The target was a DUF4164 family protein from the Rhizobium/Agrobacterium group. Its site was a helical surface where leucines and a methionine lie among polar and charged side chains. The binding strengths below are predictions with no experiment behind them, and the structures too were computed.

Target sequence: MADEDKDLLDALVRKRVSLVSTVSALTAKALKLAQAISGVDMDILRLELEISRNAPSTQLVQELHESQENAARMRAAHDDCLEEIAAAEEEVADVDRQIAVARQD

Starting binder, a 94-residue helical miniprotein: DDDDDDAEEAEKQAVKLESQIKNYVENADKMSIEEQLKQLKKIYKSLKKFLDKFGDLLSDDQKDTIKKNRKAFKSQAKLVEILIILIELEKDES

Co-folded model of the target and the binder:
Amino acid sequence: MADEDKDLLDALVRKRVSLVSTVSALTAKALKLAQAISGVDMDILRLELEISRNAPSTQLVQELHESQENAARMRAAHDDCLEEIAAAEEEVADVDRQIAVARQD
Amino acid sequence: DDDDDDAEEAEKQAVKLESQIKNYVENADKMSIEEQLKQLKKIYKSLKKFLDKFGDLLSDDQKDTIKKNRKAFKSQAKLVEILIILIELEKDES
């Protein structure tokens, strides 16, 4: 019984370490996505300013549209990543509750 | 009635912002996390200043693009702050 309680606590602590590592990796992924989005947003601004300065061309308008669609796809991926982070953080909170209970016995 | 001069200045500042942002994106991996945060906050403020100064010259679409870009840099700064916390937590767990 005491060995089983220690084994449970050890497993919970290891699970917590793994989950925190997962949150860290997802956070870094979200950061990389946000960095890429900022690059595309700057391309969009450049194209919008170029179109204002010059008469619009079919090529510039198409390039702007494609960049806007690219940014929308990247934002969707970034939002999905944030949802995964939130889910992993909920798992950490659940593990922390279980650890607290195991220690109280 | 200095609209042409203001438009030229807006383009110069947009080019400067583009250079600042590209330099950050290309070199972020080589920066300390603290330097990343400093640069992100600087870029965030520069975008706000650009919008405040030149907003009357910008279309609604152009203003929206700048606001989205500012929001993305604010998000990046927040994510970097979270990574700093997570790194500190990993040290406590070892």

At the start, the binder's third helix made most of the contacts, running along the target from V23 to S52, while its first helix supplied salt bridges to target K32 and R53. Each round changed the parent, the best binder so far.

The first round tried Q62→H, and honestly, the prediction looked like a step backward. Q62, on the binder's third helix, had hydrogen-bonded to the backbone of target E48 and to S52. Histidine could not be modelled in a reliable pose, perhaps because its ring cannot reproduce those bonds.

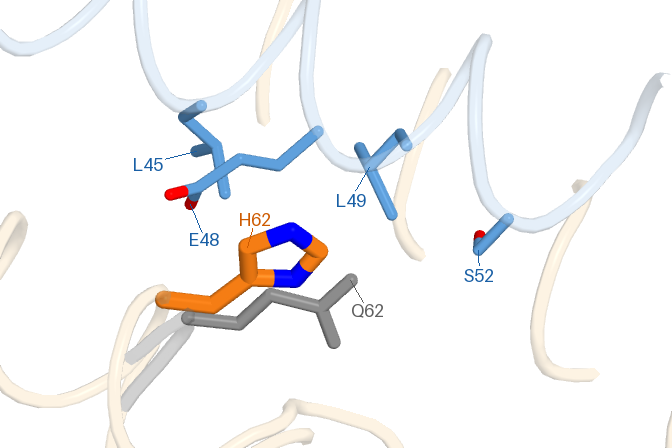
Q62→H beside target L45, E48, L49 and S52, with the old side chain gray, the new one orange and target residues blue. Each close-up shows one of several predicted models, with close polar atoms joined by dashes; the text counts only contacts that most of the models share.

In the E8→K variant, predicted binding was weaker than in the parent, and the docking became uncertain. E8, on the first helix, had no steady contact with the target, so the contacts offered no explanation.

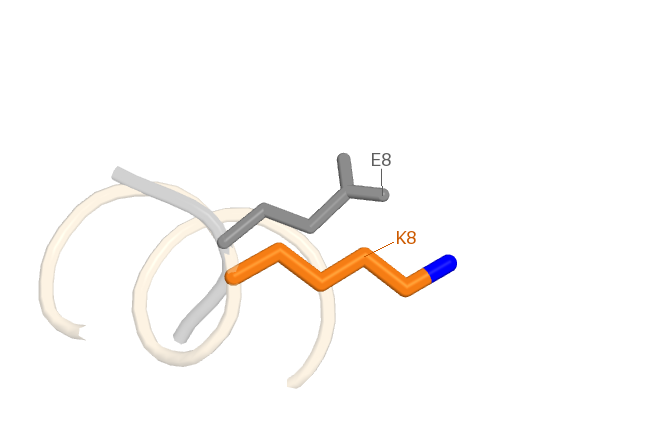
E8→K, with no target residue close enough to draw.

According to the model, D29→W, D61→R and T65→V together left binding about the same. Binder position 29 lost its salt bridge to target K32, while R61 formed one with E48. V65 packed on target D41, where threonine had packed on I44 and L45 and hydrogen-bonded to E48. Gains and losses may have cancelled, and the parent stayed.

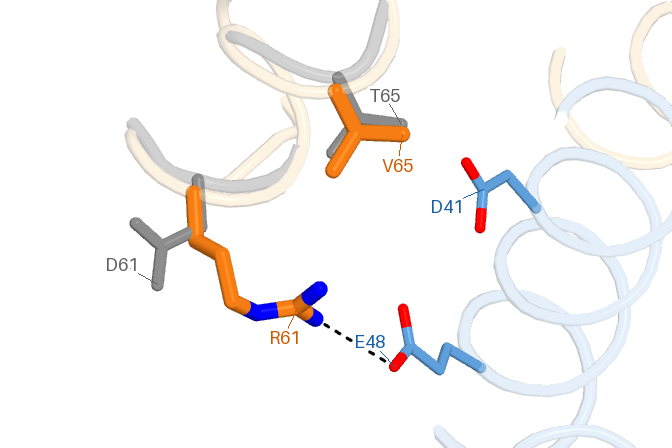
T65→V and D61→R near target D41 and E48, with the old binder laid onto the new pose.

With Q76→N, the modelled complex seemed more loosely bound and had no dependable pose. Binder Q76 had packed on target L31, A34 and Q35 and hydrogen-bonded to S38 and the A34 backbone. Asparagine keeps the amide but is one carbon shorter, so reach probably mattered.

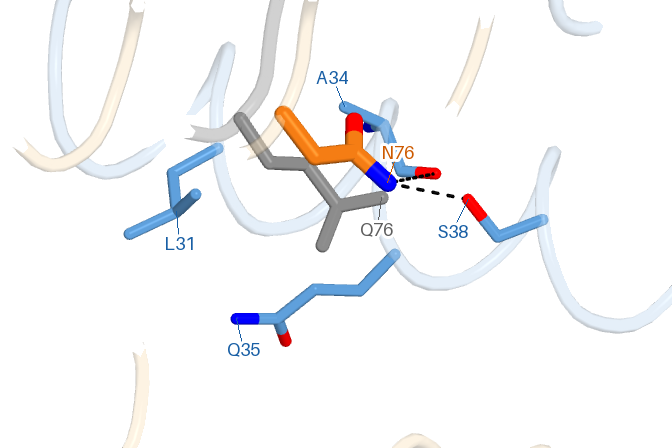
Q76→N beside target L31, A34, Q35 and S38.

The binder with L79→V was a weaker predicted hit than the parent. L79, further along the third helix, had rested on target T27, A30 and L31. The variant's placement was uncertain, but shorter, β-branched valine would probably cover that largely nonpolar patch less well, and it is less comfortable in a helix.

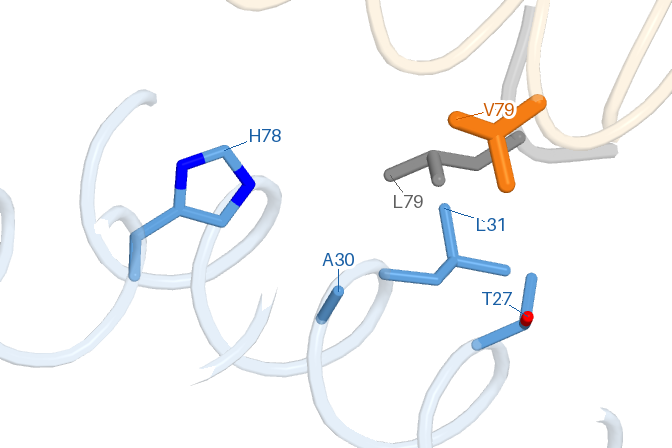
L79→V laid onto the parent's pose, near target T27, A30, L31 and H78.

The E8→K, E11→R mutant looked like an improvement in the prediction and became the parent. K8 made no steady contact, and R11 traded a salt bridge with target R53 for packing against it, like charge beside like. Arginines can stack, but that hardly explained the gain. Since E8→K had fared worse alone, either E11→R or the combination was responsible.

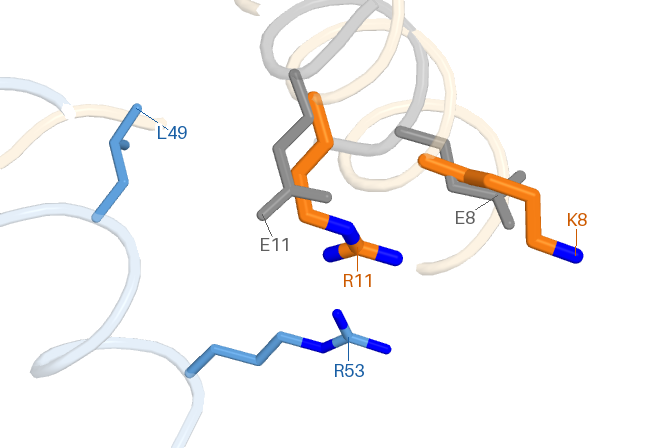
E11→R and E8→K, with target L49 and R53.

In the variant with Q62→H, K68→Y and L79→E, computed binding was far weaker than in the parent, with no trustworthy pose. Binder K68 had only grazed target D41 and R75. The other changes seemed likelier causes: histidine at 62 had already fared worse alone, and E79 put a charge where leucine had covered target A30 and L31.

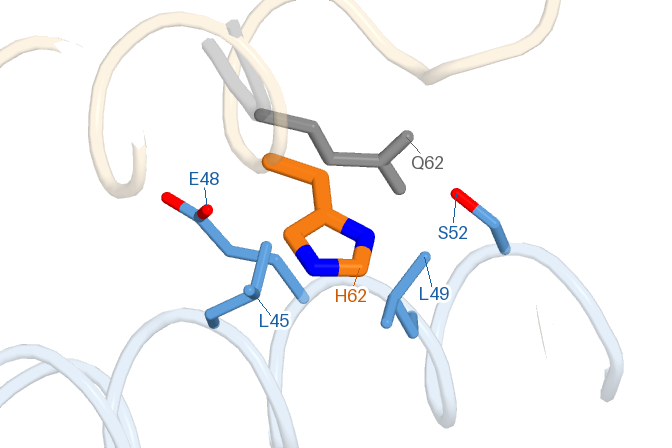
Q62→H laid onto the parent's pose, beside target L45, E48, L49 and S52.

According to the model, R11→S, I21→M and A28→I sharply decreased binding and left the docking unresolved. On the binder's first helix, R11 had packed on target R53 and I21 on M42, while A28 had just brushed Q35. Lost packing or added bulk could have been responsible, but no change was isolated.

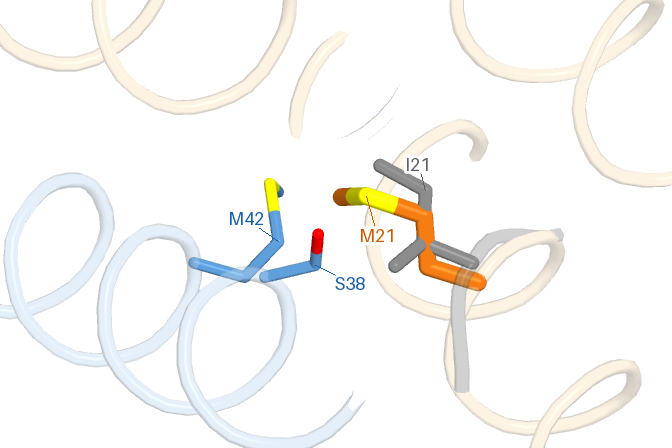
I21→M laid onto the parent's pose, near target S38 and M42.

With A28→F and L83→A, the predicted complex seemed far more loosely bound and lacked a credible pose. Alanine removed most of the binder side chain that had packed on target T27, while phenylalanine put a large ring near Q35. Both enlargements of position 28 had now accompanied large losses, though neither came alone.

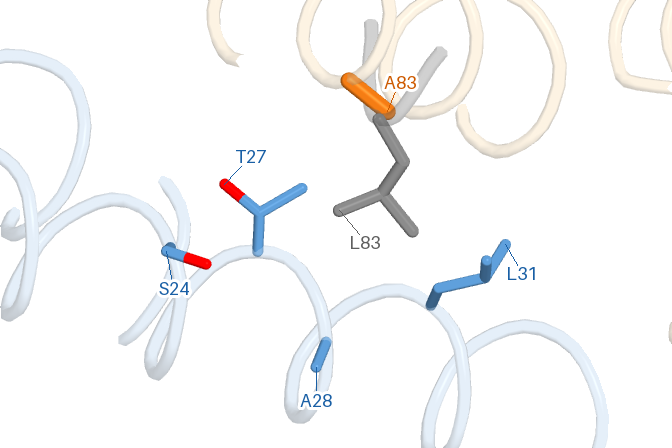
L83→A near target S24, T27, A28 and L31.

The binder with I21→T, Q62→E and E90→L was a far weaker predicted hit and could not be placed reliably. Threonine offered target M42 less hydrophobic surface than isoleucine had. Glutamate at 62 could not donate hydrogen bonds as glutamine did, and might have been repelled by target E48. Binder E90 had scarcely met S24, making it a less likely cause.

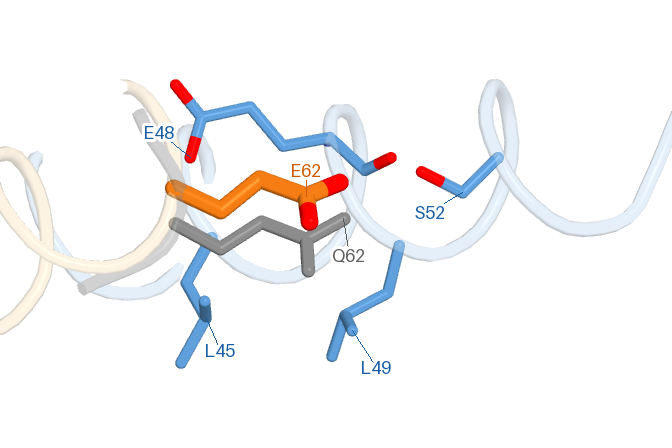
Q62→E laid onto the parent's pose, beside target L45, E48, L49 and S52.

The R11→E, L47→M, F73→W mutant looked like a step forward in the model, and all three changes were kept. The restored E11 regained its salt bridge to target R53 and packed on R46 and E50, despite sharing the latter's charge. W73 added packing on target Q35 and a hydrogen bond to S38, which phenylalanine's ring cannot make. M47, on the second helix, only skimmed S38. The pose also shifted, bringing binder A14 onto target R46 and K8 onto R53 while taking E18 and I21 off M42, so no single change could claim the gain.

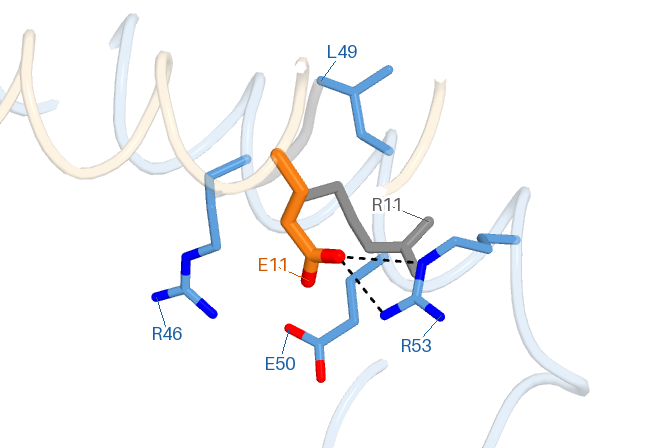
R11→E near target R46, L49, E50 and R53, with the old binder laid onto the new pose.

In the E18→N, V25→Y, F50→N variant, predicted binding was far weaker than in the parent, and no clear pose emerged. Removing binder E18's charge beside target D43 might have been expected to help. But tyrosine may have crowded Q35, where V25 had packed, and asparagine replaced a ring that had touched target L45 and perhaps supported the binder's core.

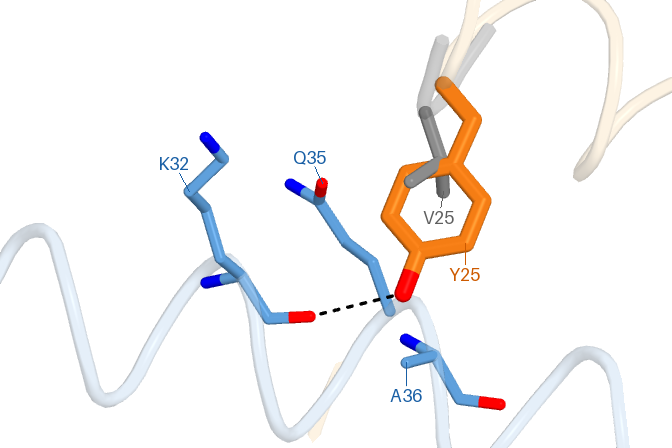
V25→Y near target K32, Q35 and A36.

According to the model, D5→K, E18→A and W73→F left binding essentially unaffected, so the parent stayed. Binder position 5 made no steady contact either way. A18 removed the like-charge pairing with target D43 and packed on M42. F73 still packed on Q35 and S38 but lacked the hydrogen bond, and binder Q76 let go of Q35. Tryptophan thus seemed dispensable, though A18 may have compensated.

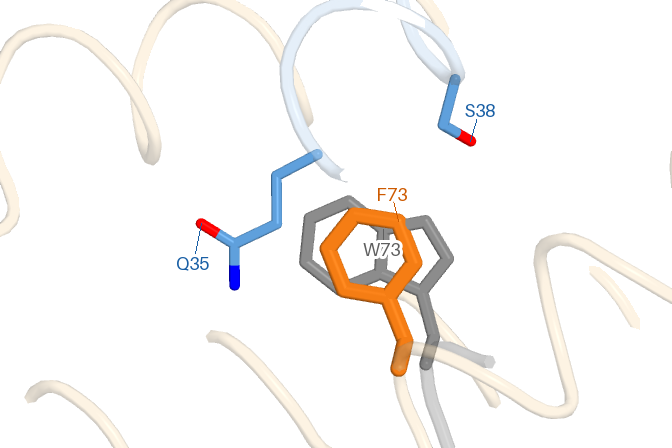
W73→F beside target Q35 and S38.

With K8→R and N69→F, the modelled complex seemed much more loosely bound. Binder N69 had hydrogen-bonded to target S38 and D41, whereas phenylalanine only packed on them and on M42. The pose shifted, R8 held no steady contact, and binder A14 left target R46. Even with a new salt bridge from binder E18 to R46, covering two polar groups with a ring was plausibly costly.

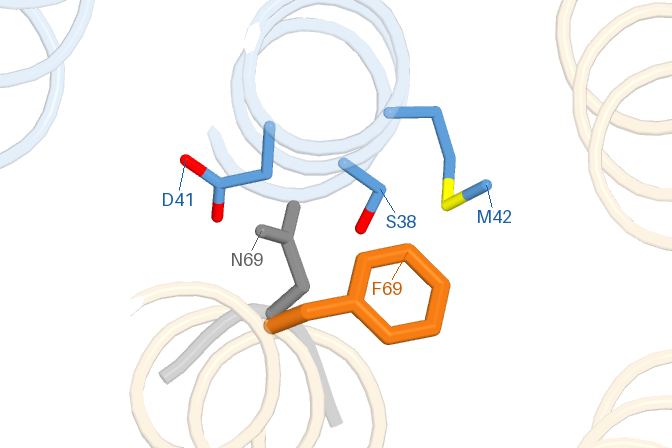
N69→F near target S38, D41 and M42, with the old binder laid onto the new pose.

The binder with A14→L was a stronger predicted hit and became the parent. Alanine on the first helix had touched only target R46, while leucine packed on M42, L45 and R46. Binder M47 also gained contact with M42, and L58 with L49, although F50 lost L45. This change came alone, and filling out the hydrophobic patch was the likely reason it helped.

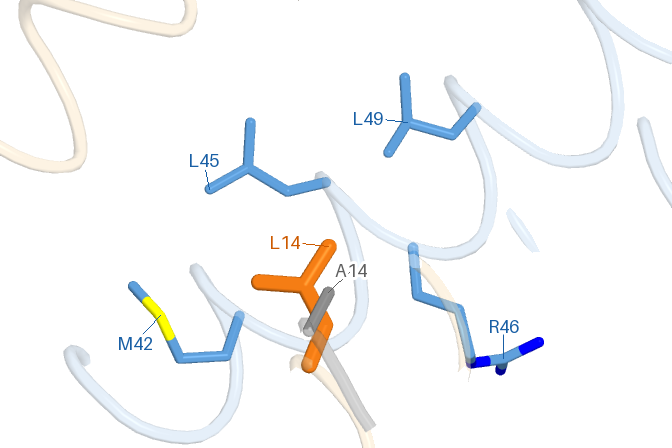
A14→L among target M42, L45, R46 and L49.

The L14→S, E18→D, N69→Q mutant looked like a large step backward in the prediction, with no convincing pose. Serine was too small and polar to replace leucine's packing, and aspartate kept a negative charge at the position facing target D43. The longer glutamine may have misplaced the amide that had bonded to target S38 and D41. Their separate effects were unknown.

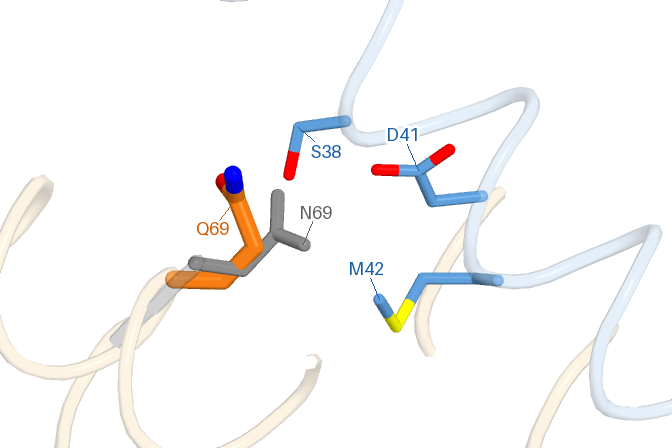
N69→Q laid onto the parent's pose, near target S38, D41 and M42.

The best design was therefore the one from the A14→L round. It differed from the start by E8→K, A14→L, L47→M and F73→W, and was predicted to bind far better, with a confidently modelled interface.

Final sequence: DDDDDDAKEAEKQLVKLESQIKNYVENADKMSIEEQLKQLKKIYKSMKKFLDKFGDLLSDDQKDTIKKNRKAWKSQAKLVEILIILIELEKDES

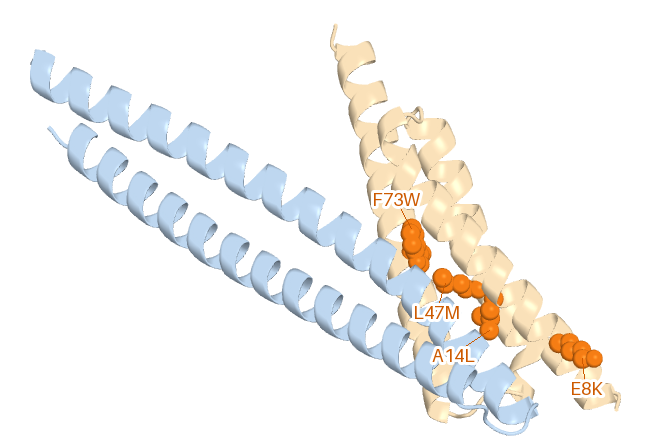
The final complex, with the target pale blue, the binder pale orange and side chains that differ from the start as orange spheres.

The predictions favored hydrophobic cover over target M42, L45 and L49, most clearly from leucine at binder position 14, alongside L17, M47, L58 and I66. Around that patch they favored amides of the right length: binder Q62 at target E48, N69 at S38 and D41, and Q76 at Q35. An aromatic at 73, tryptophan or phenylalanine, suited target Q35 and S38. Binder E11 paired with target R53 in the best design, but the preferred charges at 8 and 11 depended on context.

The predictions argued against histidine at 62 and against shortening Q76 or L79, although L79 was tested only before the pose shifted and was not among the final contacts. More tentatively, because these changes came in groups, they disfavored an acid at 62, a small polar residue at 14, replacing I21 or N69, and bulk at 25 or 28.